The target is adenosylcobinamide kinase from Bacillota.

Target sequence: MGKGHLILVTGAARSGKSSYAEYLANLASEEVAYLATAQALDEEMEERIRLHTERRSHTWQTFEEPFNPGKVILNHYREYKVWLLDCITLLVANHLLSKVQPQDAVFISTEIEEFITREIENLINVVHTTDITLIAVTNEVGWGLVPPDPLSRAYRDIVGRANQKLAQAADDVYLVTVGIPMKLKSAANGSGS

Starting binder: HSFFSFFIDDDTDPVEFIMAALSEMYRFVMNAGGSKKEKQEAWEEAREEVQKIINEAFKDDDD

All structures and binding effects here are model predictions, and experiments might show something different.

## Variant 1

The binder takes I to Y at position 18, W to M at 43, K to W at 59 and D to E at 63. Predicted outcome: a large loss of affinity relative to the start. Binder I18 originally rests against target A93 and Y155, and W43 against target V100, Q101 and P102. Disturbing either patch could be costly, but the variant cannot be placed reliably, so the cause is unclear. It is dropped.

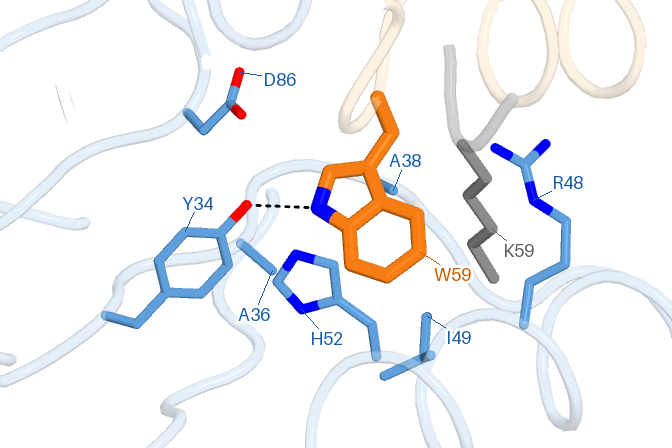
K to W at position 59 near target Y34, R48 and H52, with the old side chain gray, the new one orange and target residues blue. Throughout, dashed lines are the polar contacts of just the one model drawn; only those that persist from model to model count as bonds in the text.

## Variant 2

When introduced into the starting binder, Q to I at position 40 and K to R at 59 have little effect on predicted binding. I40 keeps contact with target P102 but cannot hydrogen-bond to Q101. R59 reaches target R48 and I49, though repulsion between the arginines may cancel any benefit. Neither mutation is kept.

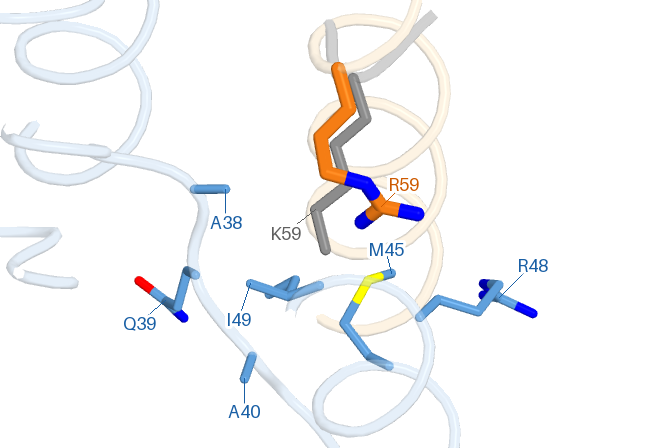
K to R at position 59, with target M45, R48 and I49.

## Variant 3

With L to D at position 22 and K to W at 59, predicted binding gets much worse, and the starting design stays. Binder L22 sits among target L97, L151, S152 and Y155, a mostly nonpolar site likely to reject a charge. No dependable bound structure emerges, and the tryptophan may share the blame.

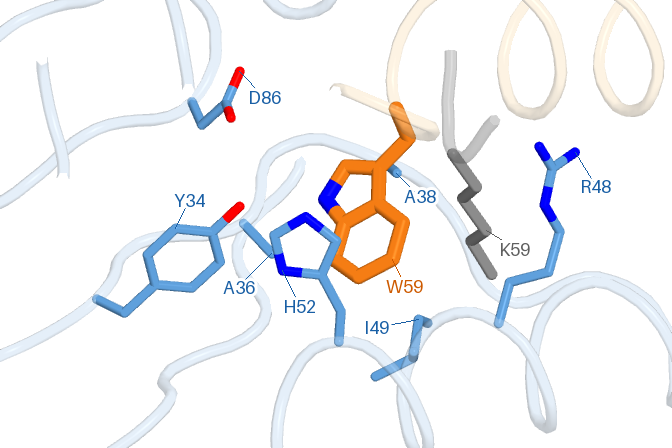
K to W at position 59, with target Y34, I49 and H52.

## Variant 4

After D to G at position 11 and K to I at 52, computed affinity is about the same as at the start. Glycine gives up a salt bridge to target R14, suggesting that this loop contact is dispensable. I52 lies against target L41 just as the lysine does. Neither is retained.

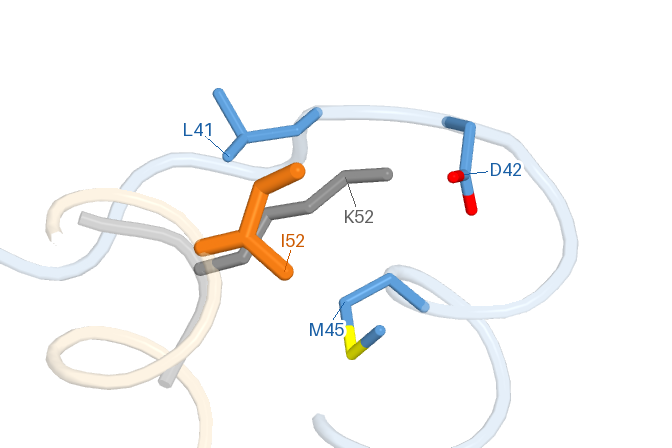
K to I at position 52, with target L41, D42 and M45.

## Variant 5

This variant carries M to F at position 19, L to M at 22, Y to K at 26 and D to E at 62. Predicted outcome: loss of affinity, so the starting design stands. Binder M19, L22 and Y26 form a face of the first helix that covers target P147, D149, L151 and Y155. Changing all three may spoil the fit, but the new placement is too uncertain to tell.

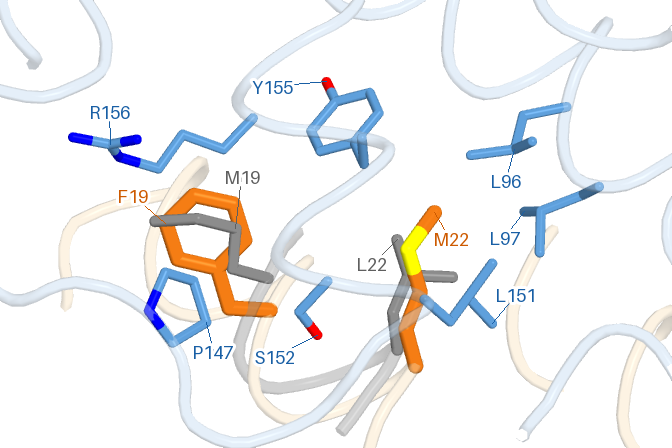
L to M at position 22 and M to F at 19, with target L97, P147 and Y155.

## Variant 6

Introducing K to V at position 39 and D to E at 60 has no clear effect on modelled binding. Binder V39 and V29 settle against target P102, and V29 also meets target A105, while E60 only grazes target R14. These additions appear to count for little, and the starting design stays.

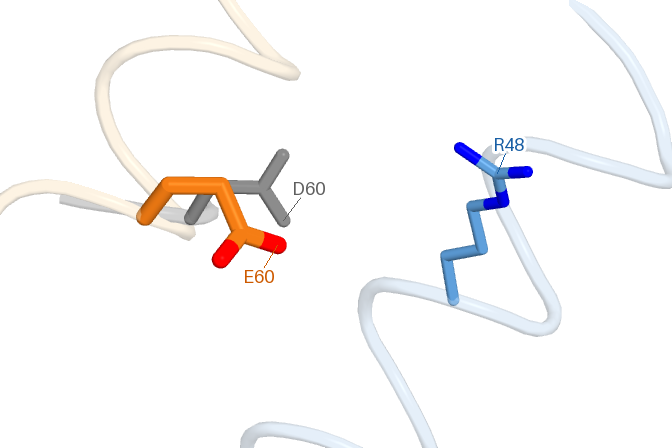
D to E at position 60, with target R48.

## Variant 7

When it comes to K to M at position 39, Q to F at 51, F to L at 58 and D to A at 62, predicted binding stays near its starting level. F51 trades a hydrogen bond to target N94 for packing that extends to target F67. L58 loses the ring's contacts with target C87 and T89, while A62 removes a negative charge near target D86. Gains and losses may cancel, and nothing is kept.

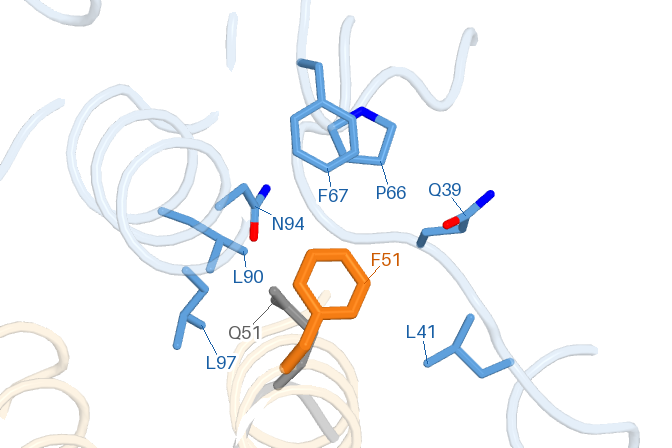
Q to F at position 51, with target L41, F67, N94 and L97.

## Variant 8

After L to F at position 22 and K to V at 59, predicted affinity is higher, making this the best design so far. F22 keeps the leucine's contacts and adds target L96, plausibly filling the nonpolar site better. Where K59 only brushes target R48, V59 packs against target R48 and I49, and its backbone hydrogen-bonds to target H52. Either mutation, or both, could account for the gain.

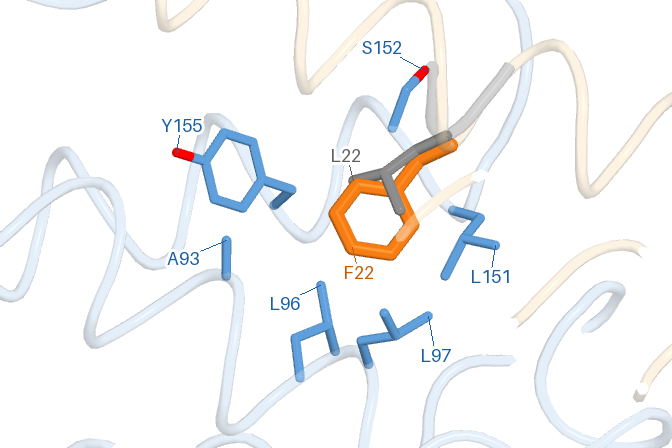
L to F at position 22, with target L96, L97, L151 and Y155.

## Variant 9

The mutations are D to A at position 10 and F to D at 58. Predicted outcome: essentially no change in affinity from variant 8, which is retained. The hydrogen bond from position 10 to target R14 uses the binder's backbone and survives. In variant 8, F58 occupies a pocket that includes target A36, I49, H52 and L90. D58 keeps only the L90 packing and approaches the negative target D86. The contacts do not explain why this is tolerated.

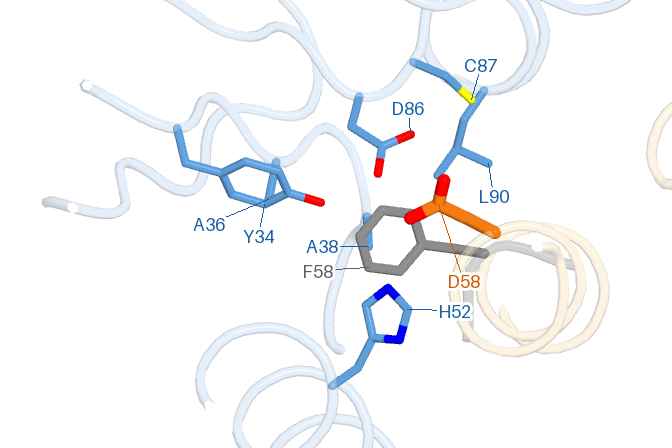
F to D at position 58, with target A36, H52, D86 and L90.

## Variant 10

When introduced into variant 8, Y to E at position 26 and F to L at 58 are predicted to impair binding. E26 loses the tyrosine's contact with target P150 and, despite a new hydrogen bond to the target L151 backbone, puts a like charge beside D149. L58 reaches only target A38 and L90. Since other variants tolerate leucine or aspartate at 58, the glutamate is the likelier cause. Both are discarded.

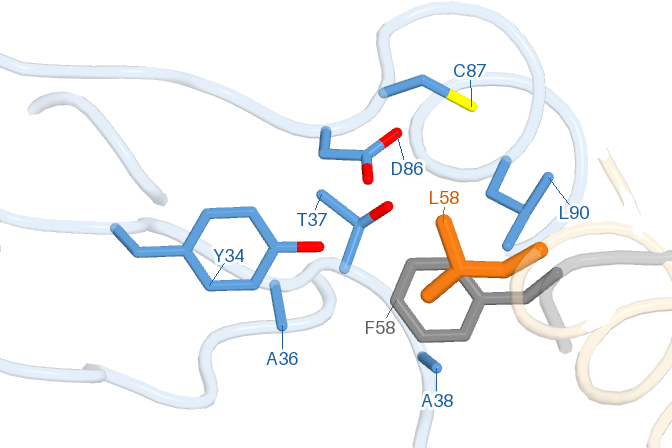
F to L at position 58, with target A36, A38 and L90.

## Variant 11

With Y to V at position 26 and V to Y at 29, modelled binding gets better than in variant 8. V26 still touches target A105 and D149 and exchanges P150 for L151. V29 has no lasting contact, whereas Y29 reaches target P102 and A105. Moving the ring about one helical turn may cover this nonpolar patch better. The pair joins the best design so far.

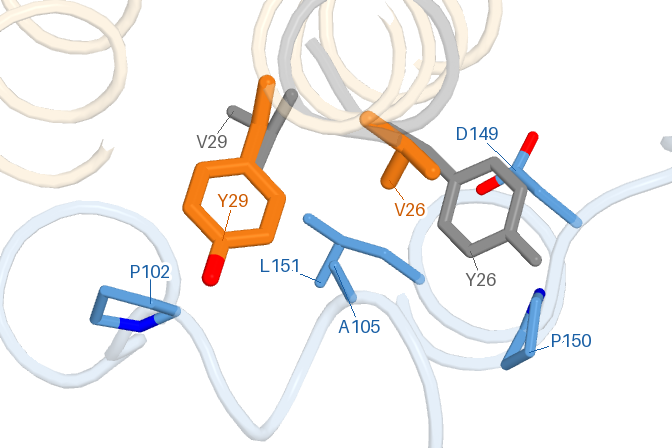
Y to V at position 26 and V to Y at 29, with target P102, A105, D149 and L151.

## Variant 12

After V to S at position 15, V to I at 50, I to F at 54 and V to W at 59, predicted affinity is far lower. S15 loses the valine's hold on target N139 and V141, and F54 leaves target L90 and L97 for Y155. I50 still meets target L97. W59 makes extensive contacts around target Y34, H52 and D86, but the binder shifts, suggesting that the added bulk does not fit the earlier arrangement. Variant 11 stays.

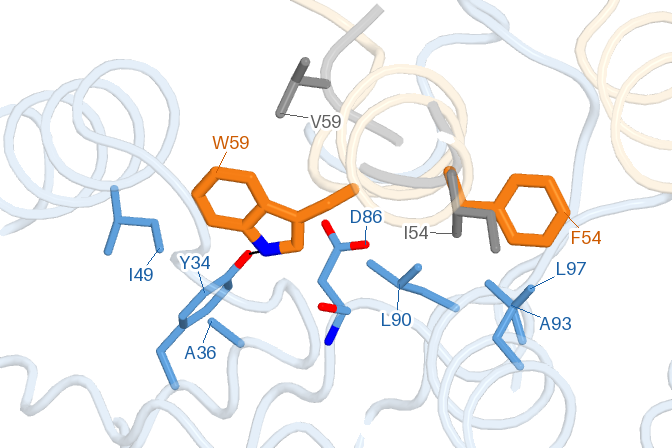
V to W at position 59 and I to F at 54, with the old binder laid onto the new pose near target Y34, D86, L90 and A93.

## Variant 13

This variant combines D to N at position 13, Q to D at 40, N to Q at 55 and E to Q at 56. Predicted outcome: gain of affinity over variant 11. The longer Q55 keeps a hydrogen bond to the target Q39 backbone, adds one to N94 and packs against A38 and Q39. This may outweigh the loss of D13's hydrogen bond to target A13 and E56's salt bridge to target R48, though no mutation is tested alone. All four enter the best design so far.

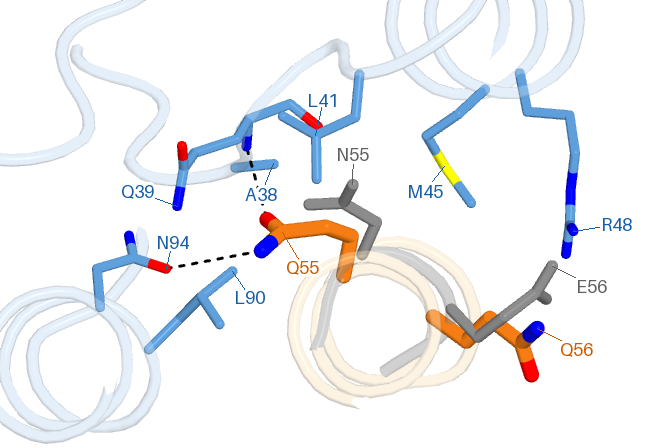
N to Q at position 55 and E to Q at 56, with target Q39, M45, R48 and N94.

## Variant 14

Introduced into variant 13, Q to L at position 51, Q to Y at 55, Q to M at 56 and D to N at 62 weaken predicted binding. L51 cannot hydrogen-bond to target Q39, and Y55 abandons target Q39 and N94 for R48. New bonds from N62 to target R56 and D86 apparently do not make up for this polar network. The variant is dropped.

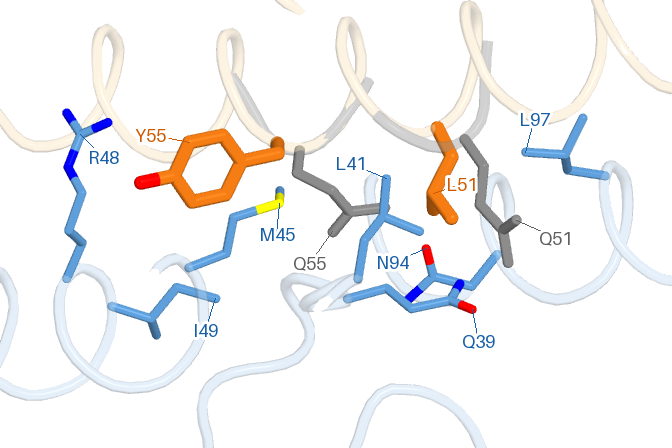
Q to Y at position 55 and Q to L at 51, with target Q39, L41, R48 and N94.

## Variant 15

With T to H at position 12, N to Y at 13, M to I at 25 and Q to Y at 56, computed binding gets worse, so variant 13 stays. H12 and Y13 only skim the target, and Y56 gains a hydrogen bond to target D42. Position 25 switches from target L97 to L151, while binder W43 loses its bond to the target V100 backbone. These last changes may matter, but the contacts give no clear cause.

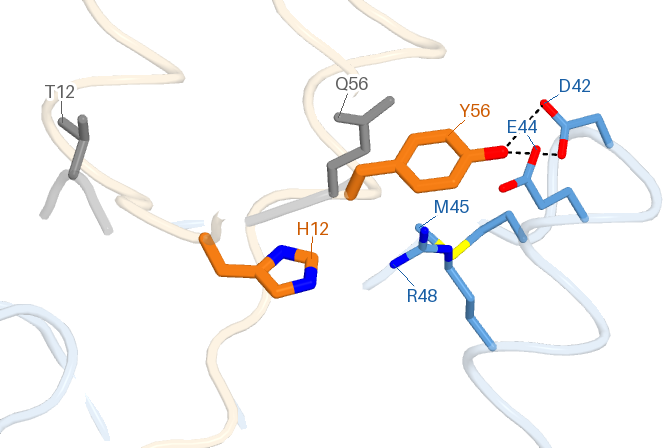
Q to Y at position 56 and T to H at 12, with target D42, E44, M45 and R48.

## Variant 16

After P to F at position 14 and V to A at 15, expected affinity is about that of variant 13. F14 meets target C87, T89 and L90 in place of N139, while the smaller A15 largely lets go of target N139 and V141. This end of the helix seems tolerant, and neither mutation is kept.

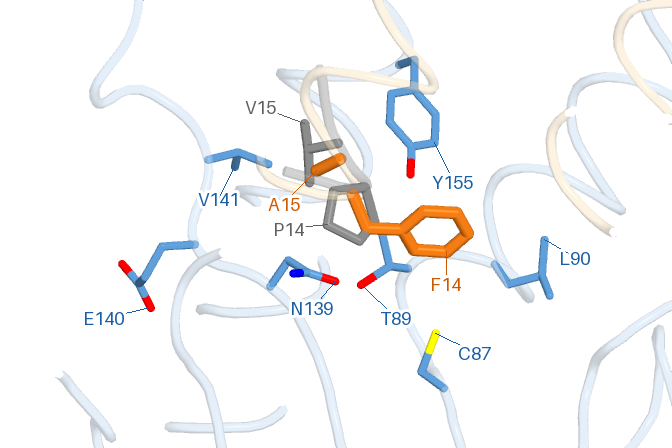
P to F at position 14 and V to A at 15, with target T89, L90, N139 and V141.

## Variant 17

The mutations are V to A at position 15 and Q to K at 51. Predicted outcome: little change in affinity from variant 13. A15 again loosens contact with target N139 and V141. K51 loses the hydrogen bond to target Q39 but still lies along L41 and L97, hinting that this bond is optional. Neither is kept.

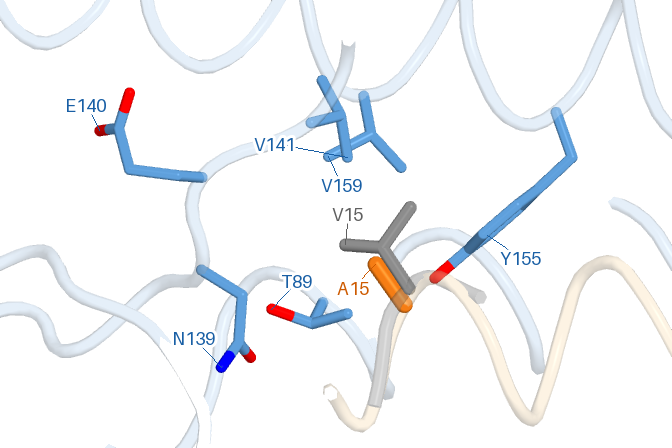
V to A at position 15, with target N139, E140 and V141.

## The resulting design

Variant 13 is the best overall, with far better predicted binding than the start. It carries the mutations of variants 8, 11 and 13.

Final sequence: HSFFSFFIDDDTNPVEFIMAAFSEMVRFYMNAGGSKKEKDEAWEEAREEVQKIIQQAFVDDDD

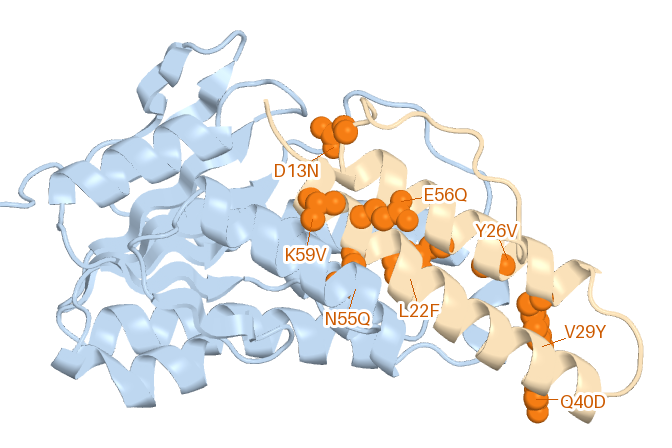
The whole final complex, with the target pale blue, the binder pale orange and side chains that differ from the start as orange spheres.

The predictions favor a nonpolar face on the binder's first helix. I18, M19 and an aromatic F22 cover the target surface around L96, L97, L151 and Y155. A small V26 paired with an aromatic Y29 extends this face to target P102 and A105, where binder W43 also rests.

On the second helix, they favor I54 against target L90 and A93, a glutamine at 55 bridging target Q39 and N94, and a compact valine at 59 against target R48 and I49. Binder F58 fills a pocket yet appears replaceable, as do Q51 and the salt-bridging D11 and E56.

Because mutations always come in groups, these preferences are inferences. On that basis, the predictions argue against a charge at binder position 22 or 26, a tyrosine at 55, and extra bulk at 54 and 59, especially tryptophan at 59.